# Fitting an antibody to an anti-sigma factor antagonist

This site asks a binder to handle greasy and polar chemistry at once. On a largely helical face of an anti-sigma factor antagonist from Spirochaetota, hydrophobic side chains lie among serines and charges of both signs. Covering the former risks stripping water from the latter without offering them new partners.

The target sequence: MEYHIEERKDVIIIYCQERLDINSSWSLEEEVMEKIDKNFKYFVFEFTNTQYISSSGIRVIVSTHNKLKSRGGALYLANPSDSVRVILKLVELEGILNIVDSLETALNAINEKRK

The starting antibody Fv: VH: QVQLQESGPGLVAPSQSLSITCTVSGFSLKDYAVNWVRQPPGKGLEWLGMIDEEGETVYNSALKSRLSISKDNSKSQVFLKMNSLHTDDTARYYCARGHFLGLDYWGQGTTVTVSS VL: DIVLTQSPASLSASVGETVTITCRASGNIWGLVAWYQQKQGKSPQLLVYYATRLKDGVPSRFSGSGSGTQYSLKINSLQPDDFGSYYCQHDDKRSTFGGGTKLEIK

Backbone model:
């Protein structure tokens, strides 16, 4: 299934699927790499509809975070559900990843980072 | 308390199939991936494949044609099958819990000897 | 597929010394590296994940570092209990292990 992707200026917003399993995680990584190859370095993963993230999904999130950081950019995780928050706590990544409670908060943070 | 335990045939003839069962306790197979790793005598670790929380599998590309991993969540069991055995498949076979960036719990392993 | 090359293949060191084991990847692995200790006759045990994070219960004299294609495991103040083999692992779509390093305590 294709991802819903929105481009706002230099920010890529990817609306993630209900489940980030192996296949959807590989598809997410492909979309991310395609945009990175076009020199985008600010991304938001929109988790409003996401209820589950597999180990593969976590690996893609971590890889994307590190790739973007190395390019002077950033990844934000917006609107995680309670179930996704539990997973992120279990993996001890909440302190490393940029987790925000709204898309607007992510966009504001990106704007501040560019200044 | 997280535990994994492998149960296998011990001795198997060449060209036959190997079946190993990994029985887990202390966690749900719906929440964690399980990986299979083997170690020939005196040699290093070789990753065989994994089955994720959703039942999707990934295999070592060199062994994919001979491997099958499946699970039964209600029985807390993961199954490894390997076809067309060679003497080079003699090894200790481990199952290990994959949770976020590492294999955090391992079974004790079971030795499988492939000999004519 | 990513290939991991560990070095050295074996080394001997005295109790109290500091040793470093290296793992070189054939491509950028973005910190997705784990390290394992395997004592003679035992199952491997996870020491470090995400390149630098110690698993709970692992002594602080162990540390992981690195980025890109180069990663290291450092053991400060070697203890007799540190004898064994050490493996790095990259875990992404497919997983792979390094060839291992055998550490012998003099």
């Amino acid at each position: 299934m294709e991802y819903h992707i929105e481009e706002r200026k230099d920010v890529i917003i990817i609306y993630c699927q209900e489940r980030l399993d192996i296949n959807s995680s590989w598809s997410l990584e492909e979309e991310v790499m395609e945009k990175i190859d076009k020199n985008f370095k600010y991304f938001v993963f929109e988790f409003t509809n996401t209820q589950y993230i597999s180990s593969s999904g976590i690996r893609v999130i971590v890889s994307t975070h590190n790739k973007l950081k190395s390019r002077g950019g950033a990844l934000y995780l917006a609107n995680p559900s309670d179930s996704v928050r539990v997973i992120l706590k279990l993996v001890e990544l909440e302190g490393i990843l940029n987790i925000v409670d709204s898309l607007e908060t992510a966009l504001n943070a990106i704007n501040e980072k560019r200044k | 308390q997280v535990q994994l335990q492998e149960s296998g045939p011990g001795l198997v003839a060449p060209s036959q199939s190997l079946s190993i069962t990994c029985t887990v306790s202390g966690f749900s197979l719906k929440d964690y991936a399980v990986n299979w790793v083997r170690q020939p005598p005196g040699k290093g670790l070789e990753w065989l494949g994994m089955i994720d929380e959703e039942g999707e599998t990934v295999y070592n590309s060199a062994l994919k044609s001979r491997l099958s991993i499946s699970k039964d969540n209600s029985k807390s069991q993961v199954f490894l099958k390997m076809n067309s055995l060679h003497t080079d498949d003699t090894a200790r076979y481990y199952c290990a819990r994959g949770h976020f960036l590492g294999l955090d719990y391992w079974g004790q392993g079971t030795t499988v000897t492939v000999s004519s | 597929d990513i290939v991991l090359t560990q070095s050295p293949a074996s080394l001997s060191a005295s109790v109290g010394e500091t040793v470093t084991i290296t793992c070189r990847a054939s491509g950028n692995i973005w910190g997705l590296v784990a390290w394992y200790q395997q004592k003679q006759g035992k199952s491997p045990q996870l020491l470090v994940y995400y390149a630098t994070r110690l698993k709970d219960g692992v002594p602080s004299r162990f540390s992981g570092s690195g980025s890109g294609t180069q990663y290291s495991l450092k053991i400060n103040s070697l203890q007799p209990d540190d004898f064994g083999s050490y493996y790095c692992q990259h875990d992404d779509k497919r997983s792979t292990f390094g060839g291992g390093t055998k550490l012998e305590i003099k």

Nobody has measured binding here, and every structure and effect described is a computed prediction. Residues are numbered sequentially along each chain. Each candidate makes one swap in the template, the best design so far.

1. Light-chain Leu32→Met changes a CDR-L1 residue that rests on target Val62. With this swap, the predicted association seems to hold. Methionine reaches target Arg59 as well as Val62, but heavy-chain Asp52 leaves target Ile22, light-chain Tyr49 loses its hydrogen bond to target Glu92, and heavy-chain Glu54 nears the like-charged target Asp21. Gains and losses may cancel, and the template keeps leucine.

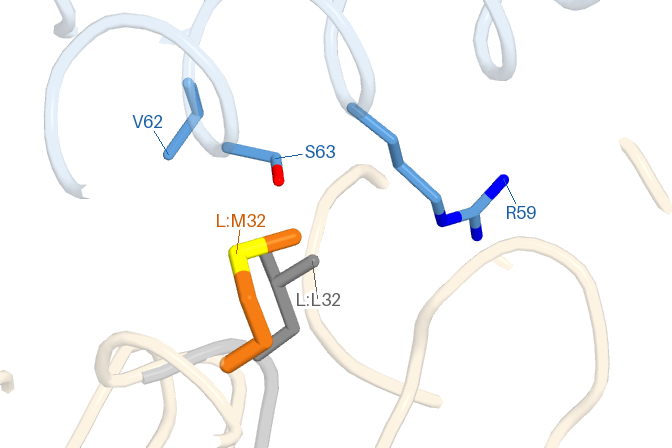
Light-chain Leu32→Met beside target Arg59, Val62 and Ser63, with the old side chain gray, the new one orange and target residues blue. In every panel, a dashed line is a polar contact in that particular model; the text counts only contacts that most of the models share.

2. Heavy-chain Val58→Ala trims a CDR-H2 side chain lying against target Trp26. After the swap, predicted affinity is far lower. The antibody can no longer be placed reliably on the target. Valine's branched side chain probably supplies hydrophobic contact that a lone methyl group cannot, and it stays.

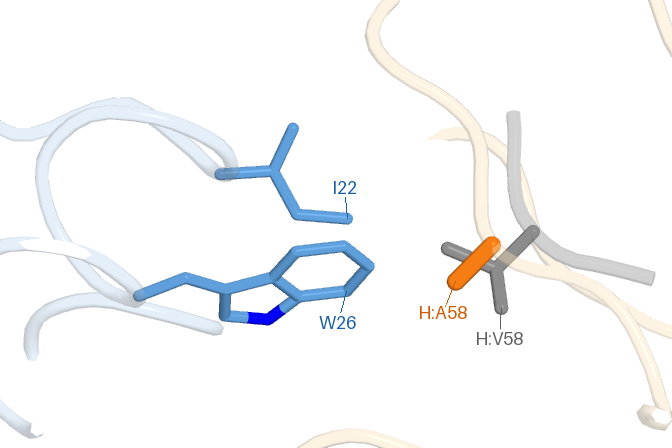
Heavy-chain Val58→Ala with target Ile22 and Trp26.

3. Light-chain Asp91→Asn neutralizes a CDR-L3 residue that holds target Arg59 through a salt bridge and a backbone hydrogen bond. A quick read of the prediction: this seems to hurt binding. Asparagine only grazes Arg59, so it likely gives up the charge attraction with nothing in return. The swap is dropped.

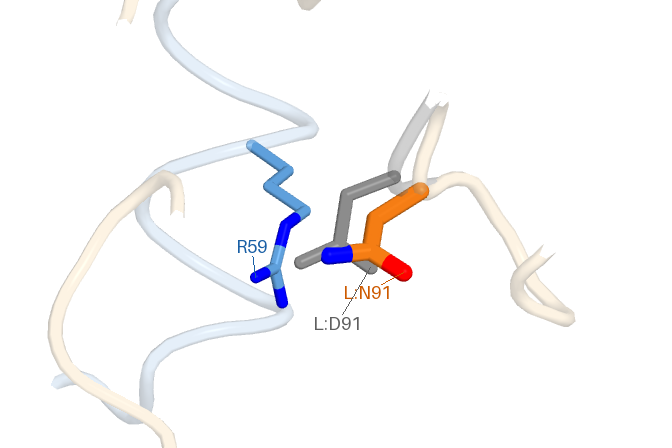
Light-chain Asp91→Asn with target Arg59.

4. Heavy-chain Lys30→Val alters a CDR-H1 position with no lasting target contact. The computed verdict is inconsequential. Valine finds no partner either, which probably explains the indifference, and the template is unchanged.

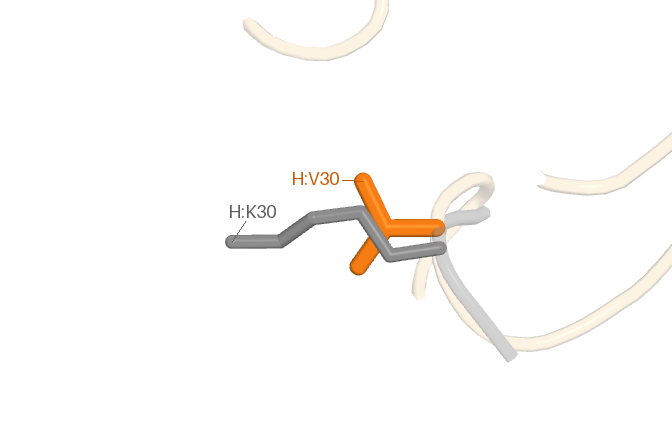
Heavy-chain Lys30→Val, with no target residue near enough to draw.

5. Light-chain Asp92→Arg reverses a CDR-L3 charge that sits near the similarly negative target Glu29. As I read the prediction, this is a loss for binding. Arginine does form a salt bridge with Glu29, so the contacts don't explain the result. Aspartate stays.

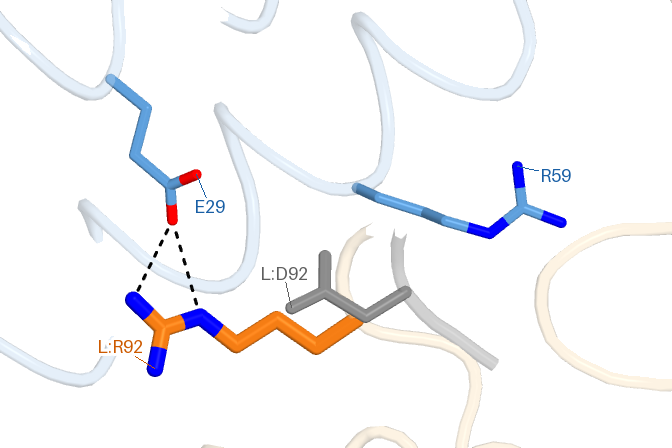
Light-chain Asp92→Arg with target Glu29 and Arg59.

6. Light-chain Asp91→Lys puts a positive charge where aspartate pairs with target Arg59. The change seems to hurt predicted binding badly. No dependable bound arrangement emerges, plausibly because attraction to the arginine has become repulsion. The template stands.

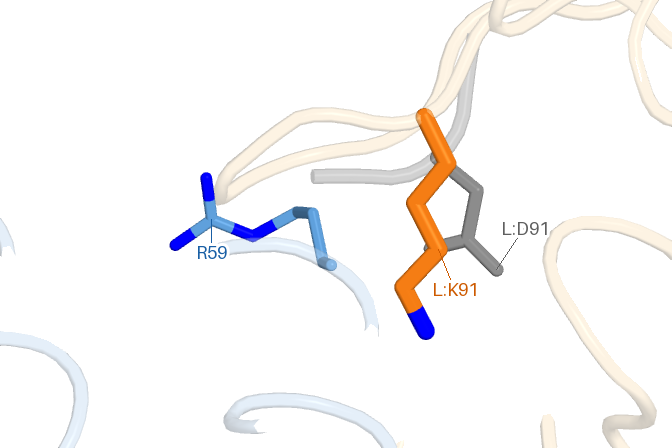
Light-chain Asp91→Lys with target Arg59.

7. Heavy-chain Phe100→Leu shrinks a CDR-H3 residue nestled against target Ser55, Ile58, Ile87 and Val91. With leucine, the modelled association seems to hold. Only the Val91 contact survives, so perhaps a smaller hydrophobic group is enough here. The template retains phenylalanine.

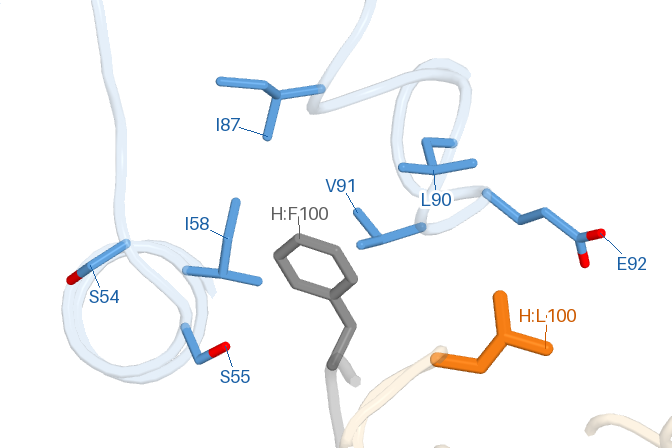
Heavy-chain Phe100→Leu among target residues including Ser55, Ile58, Ile87 and Val91.

8. Heavy-chain Glu56→Tyr replaces a CDR-H2 acid that leans on target Ile22. After the swap, predicted affinity is about the same. The ring spreads across target Asp21, Ile22 and Asn23, while heavy-chain Asp52 loses touch with Ile22. That may be an even trade, and it is not carried forward.

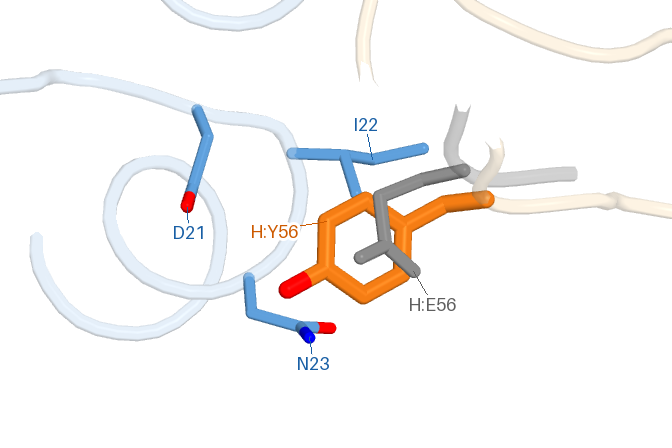
Heavy-chain Glu56→Tyr with target Asp21, Ile22 and Asn23.

9. Heavy-chain Asp52→His introduces a ring where a CDR-H2 aspartate touches target Ile22. In brief, the swap seems to hurt predicted binding severely. The complex has no trustworthy geometry to inspect. A rigid, mostly neutral ring may suit the nearby target serines less well than a carboxylate does. The candidate is set aside.

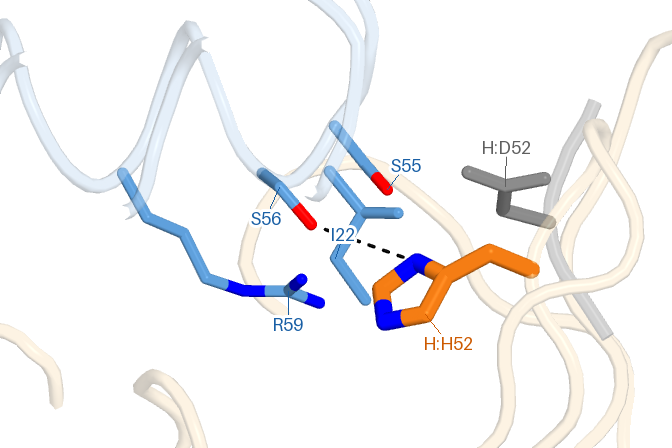
Heavy-chain Asp52→His with target Ile22, Ser55, Ser56 and Arg59.

10. Heavy-chain Asp52→Glu lengthens that same acid beside target Ile22 by one methylene. The computed verdict is beneficial. Glutamate lies against target Ile22 and Ser54 and forms hydrogen bonds to Ser54, Ser56 and the Ile22 backbone. The extra reach probably brings the carboxylate to donors that aspartate misses. This candidate becomes the template.

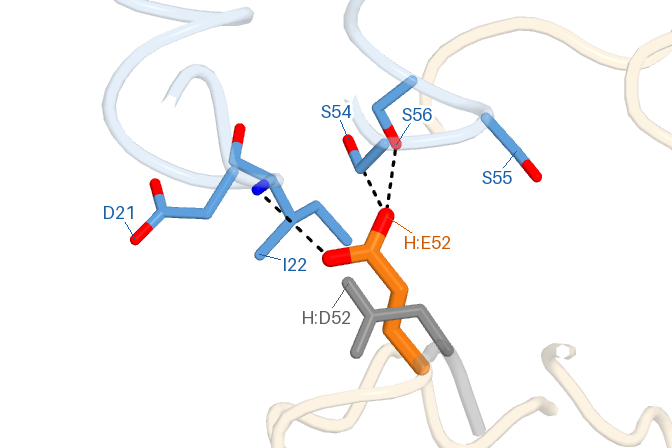
Heavy-chain Asp52→Glu with target Asp21, Ile22, Ser54, Ser55 and Ser56.

11. Light-chain Leu32→Ser puts a small polar group where leucine meets target Val62. The way I see it, this is a predicted loss for binding. Serine makes no lasting contact, and heavy-chain Glu53 shifts a hydrogen bond from target Tyr52 to the Ser55 backbone. Since methionine is tolerated, lost hydrophobic bulk is the likely cost. Leucine stays.

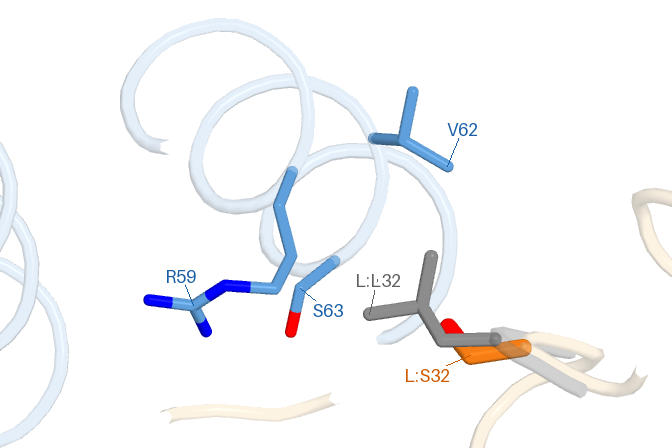
Light-chain Leu32→Ser with target Arg59, Val62 and Ser63.

12. Heavy-chain Gly98→Leu adds a side chain at a CDR-H3 position with no regular target partner. The change seems to help predicted binding. Leucine merely brushes target Ser55, so direct contact explains little. Replacing flexible glycine may steady the loop or fill space within the antibody. Leu98 joins the template.

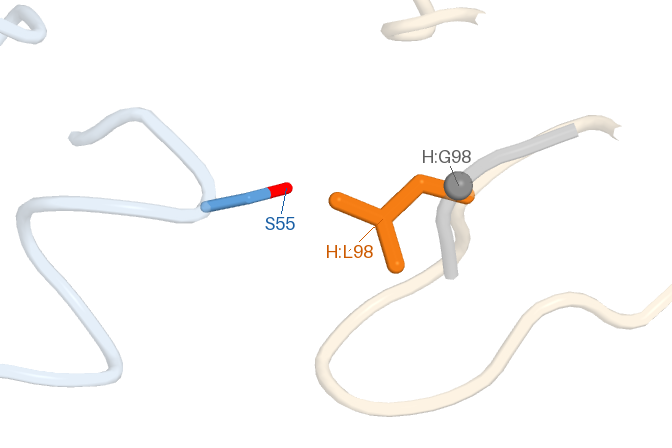
Heavy-chain Gly98→Leu with target Ser55.

13. Light-chain Asp91→Trp replaces an aspartate that, in the current template, hardly reaches target Arg59. With tryptophan, the predicted association seems to improve. The indole lies against Arg59. Heavy-chain Val58 gains target Ile22, and heavy-chain Phe100 picks up target Val62 as light-chain Leu32 lets it go. An aromatic face can attract arginine through a cation–π interaction, which neither asparagine nor lysine offers, and the faded salt bridge probably costs little to surrender. The template takes Trp91.

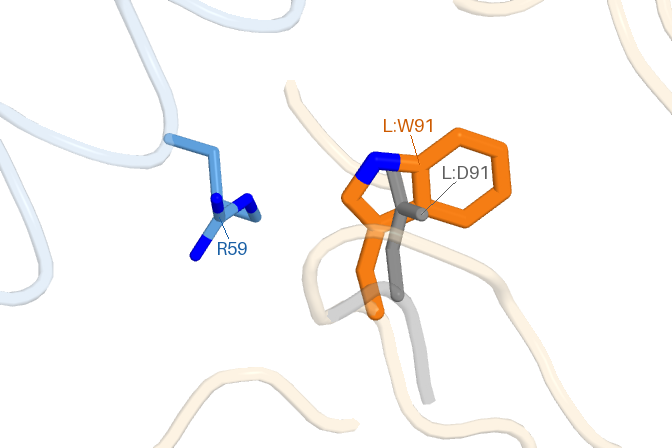
Light-chain Asp91→Trp with target Arg59.

14. Light-chain Lys55→Ala removes a CDR-L2 charge that has no consistent contact with the target. After the swap, expected affinity is essentially the same. Alanine is equally uninvolved, suggesting that this position contributes little. Lysine stays.

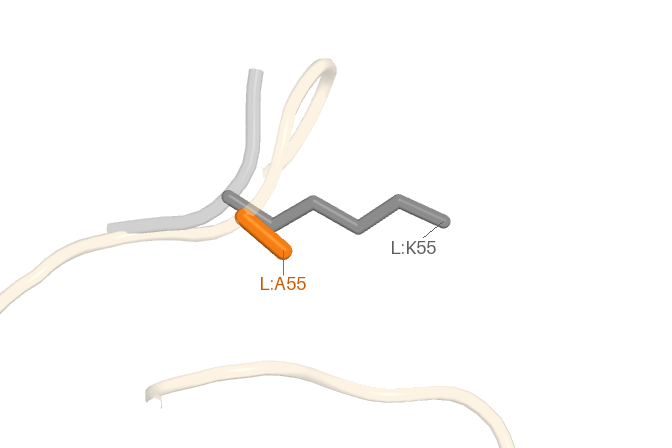
Light-chain Lys55→Ala, with no target residue close enough to show.

15. Heavy-chain Leu101→Lys adds a charge where a CDR-H3 leucine rests on target Arg59. The short version: this seems to hurt predicted binding greatly. Lysine sits against target Val91 instead, and CDR-H2 contacts rearrange, with heavy-chain Glu52 losing its hydrogen bonds to target Ser54 and Ser56 and approaching the negative Asp21. Repulsion from Arg59 may displace the antibody. The template keeps leucine.

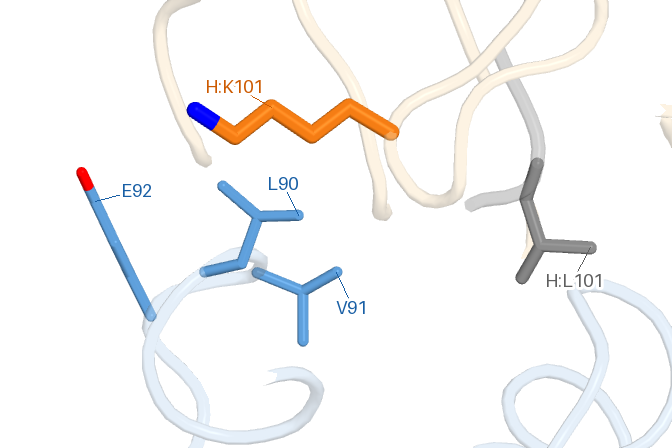
Heavy-chain Leu101→Lys with target Leu90, Val91 and Glu92, the old binder overlaid on the new pose.

16. Heavy-chain Thr57→Trp enlarges a CDR-H2 residue that just skims target Ile22. The modelled verdict is inconsequential. Tryptophan also only skims Ile22, so its bulk probably points away from the interface. Threonine stays.

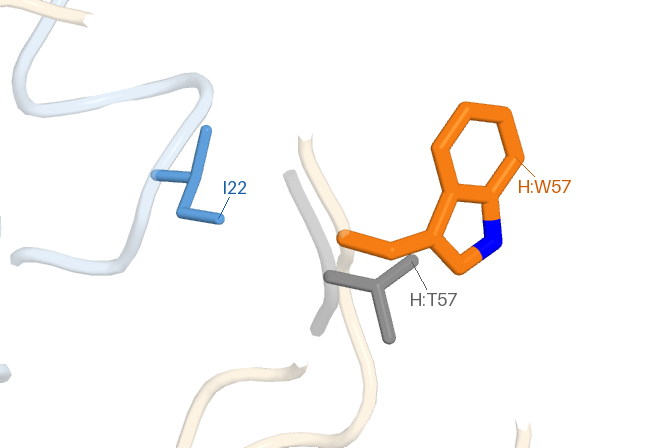
Heavy-chain Thr57→Trp with target Ile22.

17. Heavy-chain Met50→Gln makes a CDR-H2 residue more polar where it lightly touches target Ser56. To my eye, the prediction is a non-event for binding. Glutamine has no stable target contact, and heavy-chain Val58 slips off target Ile22, suggesting that both contacts are marginal. Methionine stays.

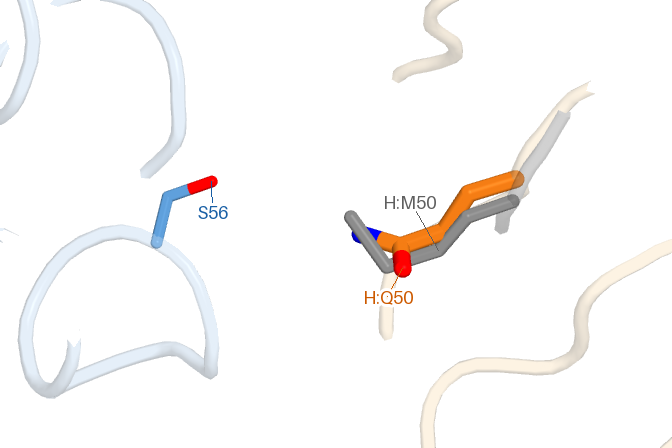
Heavy-chain Met50→Gln with target Ser56.

The best design overall is candidate 13, which carries heavy-chain Asp52→Glu, heavy-chain Gly98→Leu and light-chain Asp91→Trp. Its predicted binding is far better than that of the starting antibody, and its interface is modelled with confidence.

The final sequence: VH: QVQLQESGPGLVAPSQSLSITCTVSGFSLKDYAVNWVRQPPGKGLEWLGMIEEEGETVYNSALKSRLSISKDNSKSQVFLKMNSLHTDDTARYYCARLHFLGLDYWGQGTTVTVSS VL: DIVLTQSPASLSASVGETVTITCRASGNIWGLVAWYQQKQGKSPQLLVYYATRLKDGVPSRFSGSGSGTQYSLKINSLQPDDFGSYYCQHWDKRSTFGGGTKLEIK

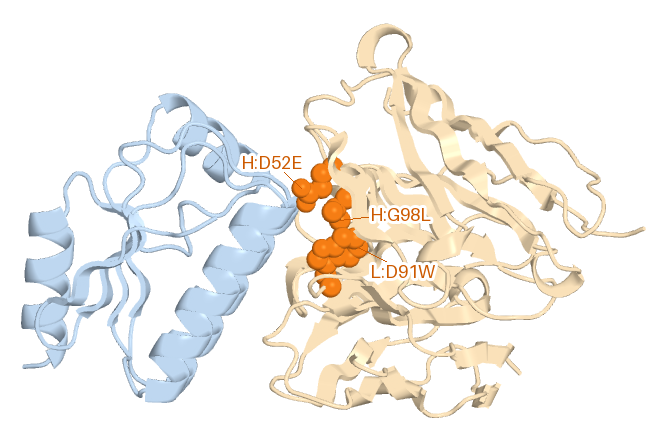
The whole final complex, with the target pale blue, the antibody pale orange and side chains that differ from the start as orange spheres.

What does this target want from a binder? Around target Arg59, the predictions favor an aromatic face at light-chain 91, a hydrophobic residue at heavy-chain 101 and an acid at light-chain 92, which forms a salt bridge with Arg59 in the final design despite the nearby target Glu29. At target Ser54 and Ser56, they favor a carboxylate with glutamate's reach at heavy-chain 52. Its heavy-chain neighbors Glu53 and Glu54 engage target Ser55 and Arg19, though neither is tested by a swap.

The predictions also favor hydrophobic bulk at heavy-chain 58 against target Trp26, at light-chain 32 while it contacts target Val62, and at heavy-chain 98, where leucine may support the loop. Heavy-chain 100 accepts either phenylalanine or leucine against target Val91. They argue against paring down heavy-chain 58 or light-chain 32, against histidine at heavy-chain 52 or asparagine at light-chain 91, and most consistently against positive charge near target Arg59.